The target is a Roadblock/LAMTOR2 domain-containing protein from Methanomicrobiales, or possibly one domain of it. Its binding site comprised an exposed β-strand edge, a neighbouring helical surface and the largely hydrophobic groove between them.

Target sequence: MLKQILNKFLILHDVQAAIVIQENGEIIQSMKSGIMIKEELQEVIATIMLDSKKTAAQFGNASLSMVFVEFSDHFLILGPVMEEFYLVVIAKNTANIGQITYEMKKNQDAIVSLL

Starting minibinder, 94 residues: MSELERLKAAARELLPEVPDIRLTIEINNNDDDDDDDDDGERLRFPQREFFRGLLEIREDELSRRARRILIDIARIQIRLAQLELRFQRRRRRR

Predicted starting complex, target first:
Amino acid sequence: MLKQILNKFLILHDVQAAIVIQENGEIIQSMKSGIMIKEELQEVIATIMLDSKKTAAQFGNASLSMVFVEFSDHFLILGPVMEEFYLVVIAKNTANIGQITYEMKKNQDAIVSLL
Amino acid sequence: MSELERLKAAARELLPEVPDIRLTIEINNNDDDDDDDDDGERLRFPQREFFRGLLEIREDELSRRARRILIDIARIQIRLAQLELRFQRRRRRR
């Protein structure tokens, strides 16, 4: 069931992976299209999410909504789905970011129900 | 050496080789009066501009809140730069 939800991201233009990952770096489920998830990426994701949450906390009653990272040839898009769990989408830098973030927000509750 | 000075030292070593990574952090305001407000704030940190600014900042010019934010973003940016440079090093070793 989680695989089916994550597959909704892989059918989007230029999306290469969709991953549910825990704060400790443990991948709960991933769906990929011809790419490898490098071992170091899991640690970088943990750093991004932890320190981004800390940054959001400095703005009073604000919370983290989304993090976008544009590398030279791809995007990394990360969003909290629930406490300690994150949805991560990897896409080419030509992808439709708005479409991806819409699907991430739209499917958040369904993902939470399966964790 | 303070944590900020350690981060500056790392940024100084990375800046000559860093690609132009762009980091955006979107934050929601948790206002109880808005039930359907999704106009989050977006904080943008183009990596080269961030590292240049980081190296020019004096700690005595920062509030504690500003210092905390700067440290958090610097940690993210350094890890992103290190990751991309390791990827690029792999390509060069053909």

The binder's first strand paired with the target backbone from S63 to E70, while its third helix lay along target residues E40 to F59 and reached target F71. All structures and binding changes were computed, not measured, and reflect a predictive model's assessment of each interface. Each candidate was built on the best design so far, called the working design. Swaps always refer to binder residues.

## Candidate 1: I73V/R79A

In the binder's third helix, I73 rested on target T55, and R79 formed a salt bridge with target E43 and a hydrogen bond with T47. In the I73V/R79A variant, predicted recognition of the target was better, and both swaps were carried forward. V73 only grazed target T55, while A79 lay against target V44 and T47. Smaller side chains may have let the helices settle together, though neither swap was tested alone.

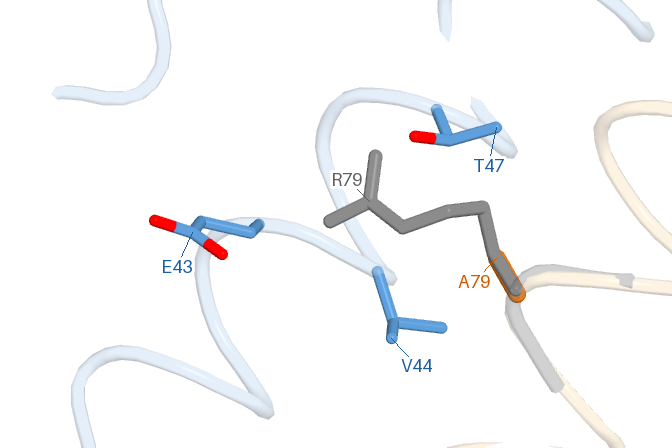
R79A beside target E43, V44 and T47, with the old side chain gray, the new one orange and target residues blue. Each close-up shows one of several predicted models, with close polar atoms joined by dashes; only those that persist from model to model count as bonds in the text.

## Candidate 2: L23A/I27Y

On the binder's first strand, L23 lightly touched target V67, F68 and V69, and I27 sat against target A56 and F59. Introduced into the working design, L23A/I27Y severely impaired predicted binding and was dropped. No reliable complex could be modelled. Alanine may have left a cavity, or tyrosine may have crowded the groove.

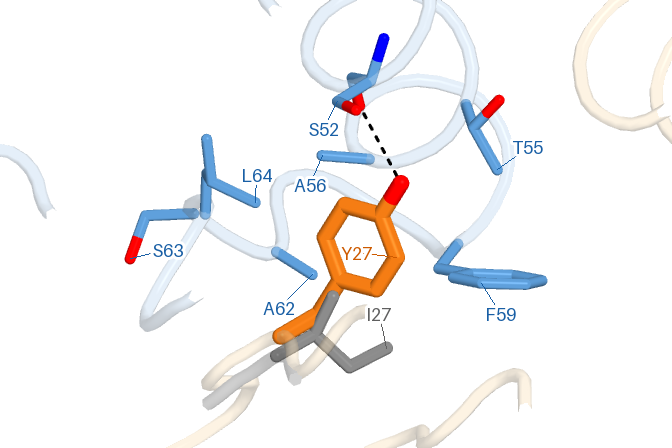
I27Y among target residues including T55, A56, F59 and A62.

## Candidate 3: I69L/L80M

Binder helix residue I69 contacted target Q58 and F59, and L80 contacted target V69 and F71. I69L/L80M was predicted to make the binder much looser than the working design and was discarded. L69 added target T55, but M80 lost target F71 and binder R68 left target Q58. Poorer packing on the F71 ring was one possible cause.

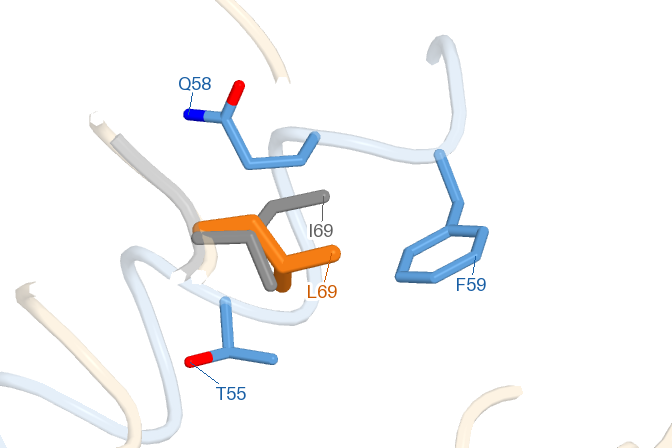
I69L with target T55, Q58 and F59.

## Candidate 4: E26K/N28Q

On the binder strand, E26 paired with the backbone of target S65 and M66 and made a further hydrogen bond to S65, while N28 paired with target S63. The model suggested that E26K/N28Q had little effect on recognition, and it was not kept. Both positions retained their pairing. K26 lost the extra bond, and Q28 leaned on target S65. Backbone bonding probably explained the tolerance of a charge reversal.

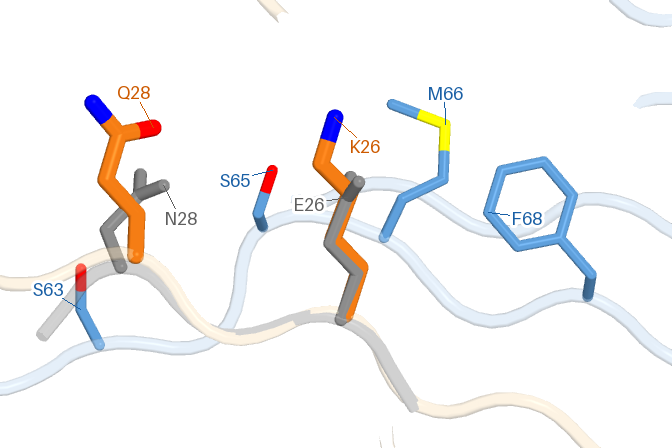
E26K and N28Q with target S63, S65, M66 and F68.

## Candidate 5: E26D/R68M

Binder E26 lay over target S65 and M66, and helix residue R68 lay against target Q58. Judged against the working design, E26D/R68M conferred no clear change in predicted binding and was set aside. D26 kept the pairing but lost the other contacts with target S65, and M68 scarcely reached target Q58, suggesting that these interactions were dispensable.

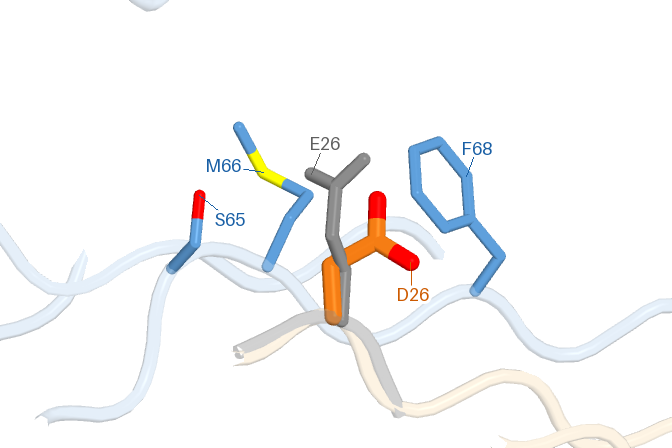
E26D with target S65, M66 and F68.

## Candidate 6: I21D/E26L/N29D/R68N

Binder loop residue I21 rested on target F71, and E26 paired with target S65 and M66. Binder N29 brushed target N61 and A62, and R68 met target Q58. In this variant, computed recognition was far poorer, and it was rejected. The model found no dependable binding arrangement. Replacing a hydrophobic partner of target F71 with a charged aspartate was a plausible, unisolated cause.

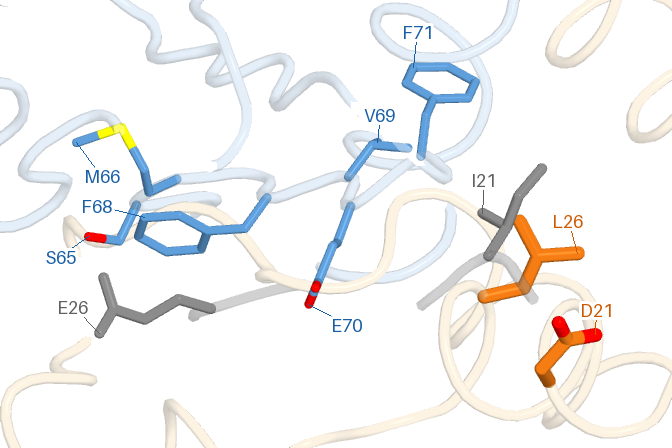
E26L and I21D laid onto the earlier design's pose, with target S65, M66, F68, V69, E70 and F71.

## Candidate 7: E26D/N29M

Binder E26 engaged target S65 and M66, whereas N29 only skimmed target N61 and A62. Placed in the working design, E26D/N29M did not appreciably alter modelled binding and was not retained. D26 stayed paired and M29 reached target F59, but binder I25 lost target S52 and T55. The gains and losses may have cancelled.

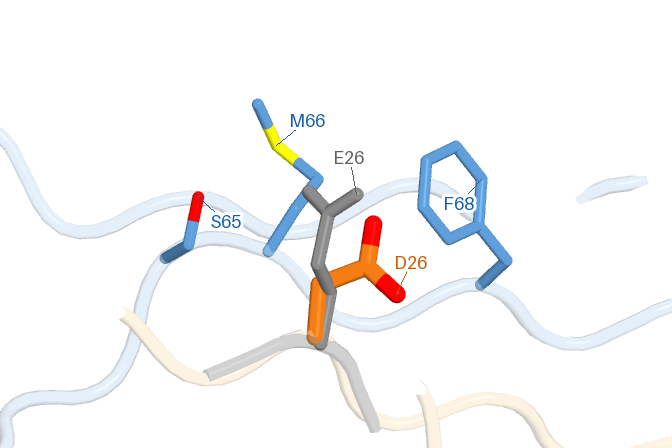
E26D beside target S65, M66 and F68.

## Candidate 8: N28P/R65P

Binder N28 paired with target S63, and helix residue R65 hydrogen-bonded to the backbone of target Q58. N28P/R65P was predicted to leave the binder neither tighter nor looser, so the working design stood. Both bonds disappeared, as proline has neither a backbone NH nor a polar side chain. These peripheral bonds apparently contributed little.

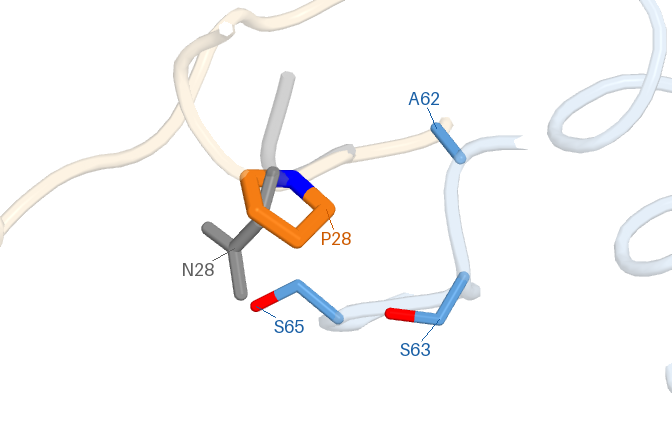
N28P with target A62, S63 and S65.

## Candidate 9: L23Y/N28Y/V73F/A79L

On the binder strand, L23 grazed target V67 to V69, and N28 paired with target S63. On the helix, V73 grazed target T55, and A79 met target V44 and T47. The model suggested that these swaps greatly hindered recognition, and none was kept. Y23 hydrogen-bonded to target S52, and all four new side chains contacted the target, yet binder R65 and R68 lost target Q58. The added bulk may have wedged the helix away.

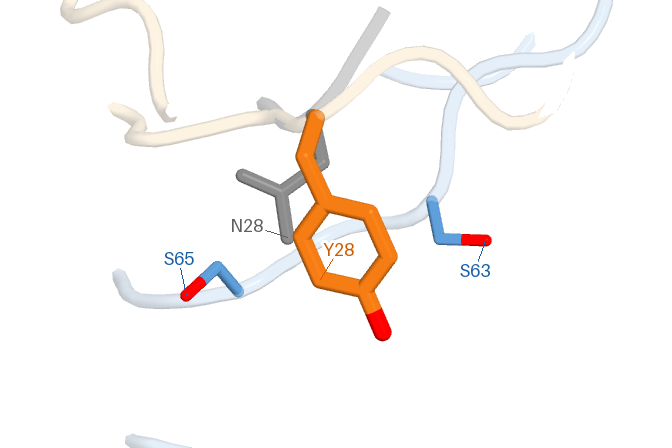
N28Y with target S63 and S65.

## Candidate 10: L83Y/E84Q

Late in the binder helix, L83 sat among target E40, L41, V44 and F71, while E84 touched target F71 and hydrogen-bonded to target S72. Compared with the working design, L83Y/E84Q conferred essentially no change in expected binding and was left out. Y83 kept the same partners, whereas Q84 lost the bond and most of its packing. This end of the site seemed to have room for a ring.

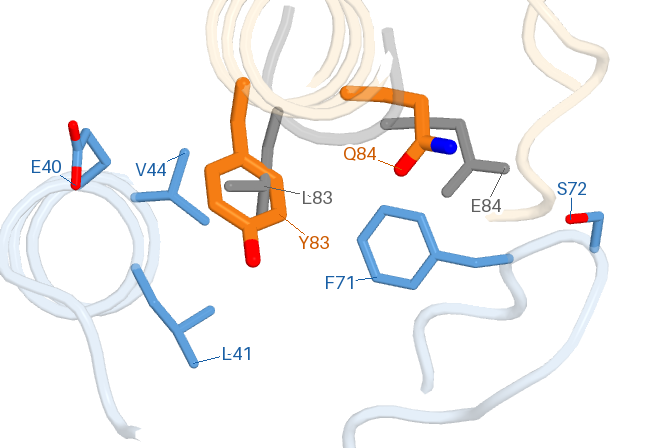
L83Y and E84Q with target E40, L41, V44, F71 and S72.

## Candidate 11: R22P/L23R/I27L/D72E

Binder R22 held target E70 through backbone pairing and a salt bridge, L23 brushed target V67 to V69, and I27 met target A56 and F59. Binder D72 touched target K54 near the like-charged D51. In this variant, predicted recognition was much poorer, and it was discarded. No trustworthy complex emerged. Proline probably disrupted strand pairing, and arginine may have brought charge into a hydrophobic region.

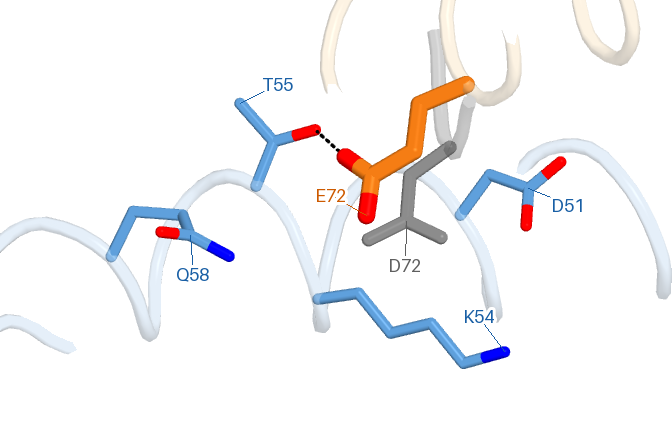
D72E with target D51, K54, T55 and Q58.

## Candidate 12: R22A/L80F

Binder R22 was paired and salt-bridged with target E70, and L80 nestled against target V69 and F71. Swapped into the working design, R22A/L80F strongly impaired computed binding and was dropped. A22 kept only the backbone bond. F80 retained both partners, but binder I69 lost target F59. The missing salt bridge, a helix displaced by the larger ring, or both could have been responsible.

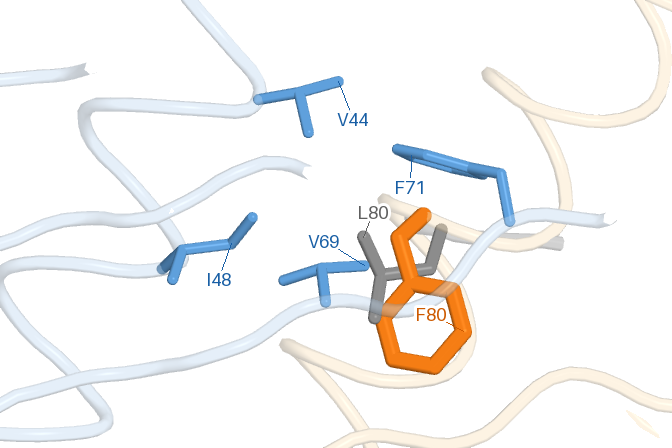
L80F with target V44, I48, V69 and F71.

## Candidate 13: R22A/E26Q/R75V/Q88K

Binder R22 and R75 formed salt bridges with target E70 and D51, respectively. Binder E26 engaged target S65 and M66, and helix residue Q88 hardly reached target S72. The swaps were predicted to give a looser binder than the working design and were rejected. Q26 preserved its contacts and K88 made no lasting one. Both salt bridges vanished, which may explain the decline, although binder R44 formed a new one with target E70.

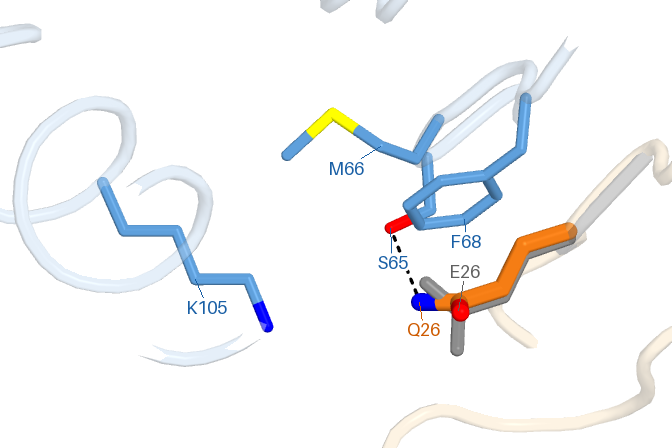
E26Q with target S65, M66, F68 and K105.

## Candidate 14: E26L/N30D/R68N/D72S

Binder E26 paired with target S65 and M66, and loop residue N30 had no stable contact. Binder R68 touched target Q58, and D72 met target K54 close to the acidic D51. The model suggested that these swaps enhanced recognition, and all four entered the working design.

L26 stayed paired and N68 still met target Q58. D30 bonded to the backbone of target N61, rested on A62 and hydrogen-bonded to S63, while binder S72 settled against target D51. Anchoring the loop and relieving repulsion between aspartates were both plausible contributors. Because E26L and R68N also appeared in candidate 6, that loss more likely arose from I21D or N29D.

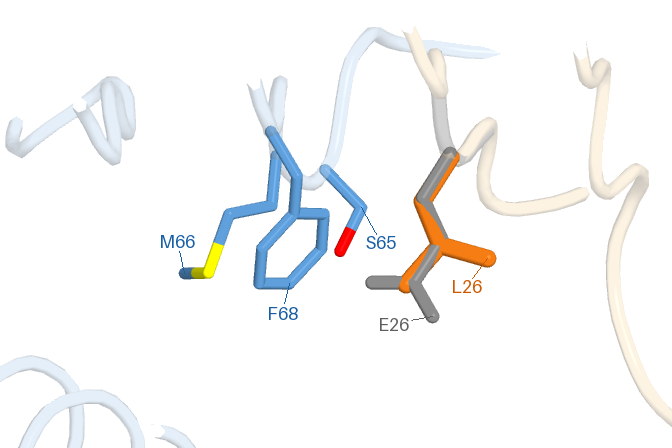
E26L with target S65, M66 and F68.

## Candidate 15: I21R/N29S/I76V/R90K

Binder I21 contacted target F71, and N29 skimmed target N61 and A62. On the helix, I76 sat against target I48, D51 and S52, and R90 formed a salt bridge with target E40. Judged against the working design, the swaps conferred diminished predicted binding and were not kept. S29 and K90 behaved like their predecessors. R21 shifted to target E70 and S72, V76 lost target S52, and binder L80 lost target F71. Thinner hydrophobic packing was the likely cost.

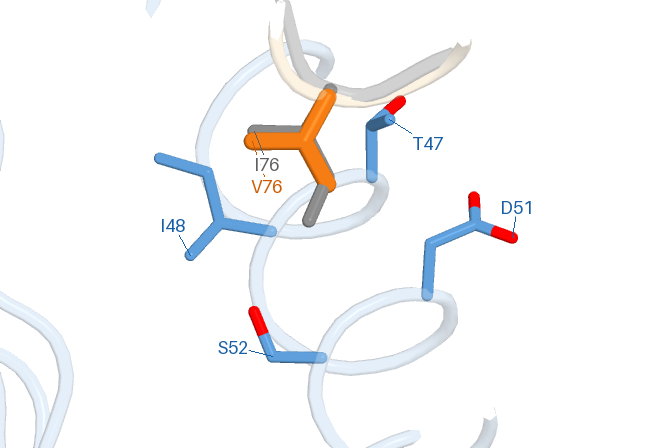
I76V with target T47, I48, D51 and S52.

## Candidate 16: L26Y/E41P/N68R/S72N

Binder L26 lay on target M66, and E41, in the second strand, on target F59. Binder N68 and S72 touched target Q58 and D51, respectively. In this variant, modelled recognition was poorer, and the working design stood. Y26, R68 and N72 kept those partners, but P41 lost its contact and binder D30 lost its bond to target S63. Proline may have distorted the second strand and the preceding loop.

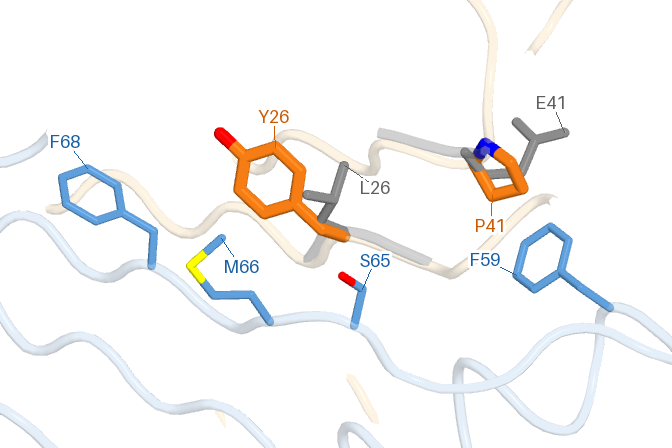
L26Y and E41P with target F59, S65, M66 and F68.

## Candidate 17: N28Q/D30N/R65P/E84Q

Binder N28 paired with target S63, and D30 bonded to target N61 and S63. Binder R65 and E84 hydrogen-bonded to target Q58 and S72, respectively. Added to the working design, the swaps left predicted binding about the same and were not adopted. Q28 and N30 kept their bonds, implying that position 30 needed no charge. P65 and Q84 lost theirs, perhaps offset by new bonds from binder N68 and S72 to target Q58 and D51.

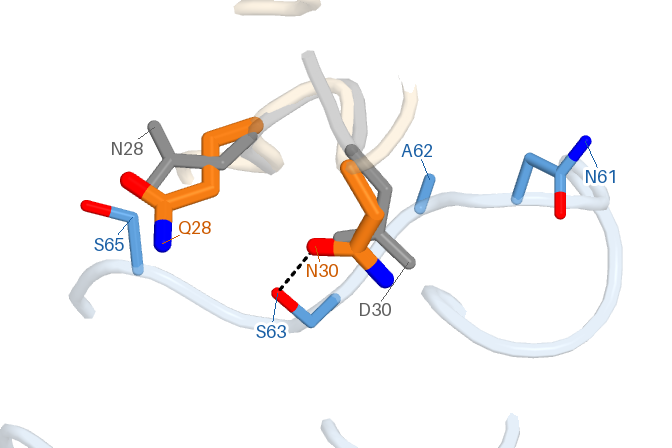
D30N and N28Q with target N61, A62, S63 and S65.

## Final design and target preferences

Candidate 14 was the best overall. It carried E26L/N30D/R68N/D72S/I73V/R79A and was predicted to bind far better than the starting design, with a confidently modelled interface.

Final sequence: MSELERLKAAARELLPEVPDIRLTILINNDDDDDDDDDDGERLRFPQREFFRGLLEIREDELSRRARNILISVARIQIALAQLELRFQRRRRRR

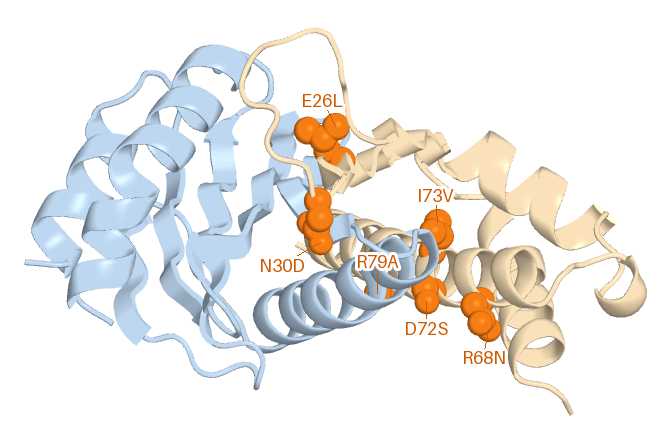
The final complex, with the target pale blue, the binder pale orange and side chains that differ from the start as orange spheres.

Because swaps always came in groups, preferences at single positions remain inferences. The predictions favored a binder strand paired with the target edge through positions 22, 24, 26 and 28, extended by aspartate or asparagine at 30. Positions 26 and 28 accepted varied side chains.

Hydrophobic contacts appeared more exacting. The favored binder placed I21 and L80 on target F71, I27 and I69 on target F59, and I76 on target I48, with leucine or tyrosine at 83. It kept the salt bridges from binder R22 and R75 to target E70 and D51, and had small side chains at 73 and 79 and a small neutral one at 72.

The predictions disfavored designs that replaced binder L23, charged position 21, shortened I76, or put proline at 22 or 41. They also disfavored designs with bulkier side chains at 27, 73, 79 or 80, even when those side chains still contacted the target.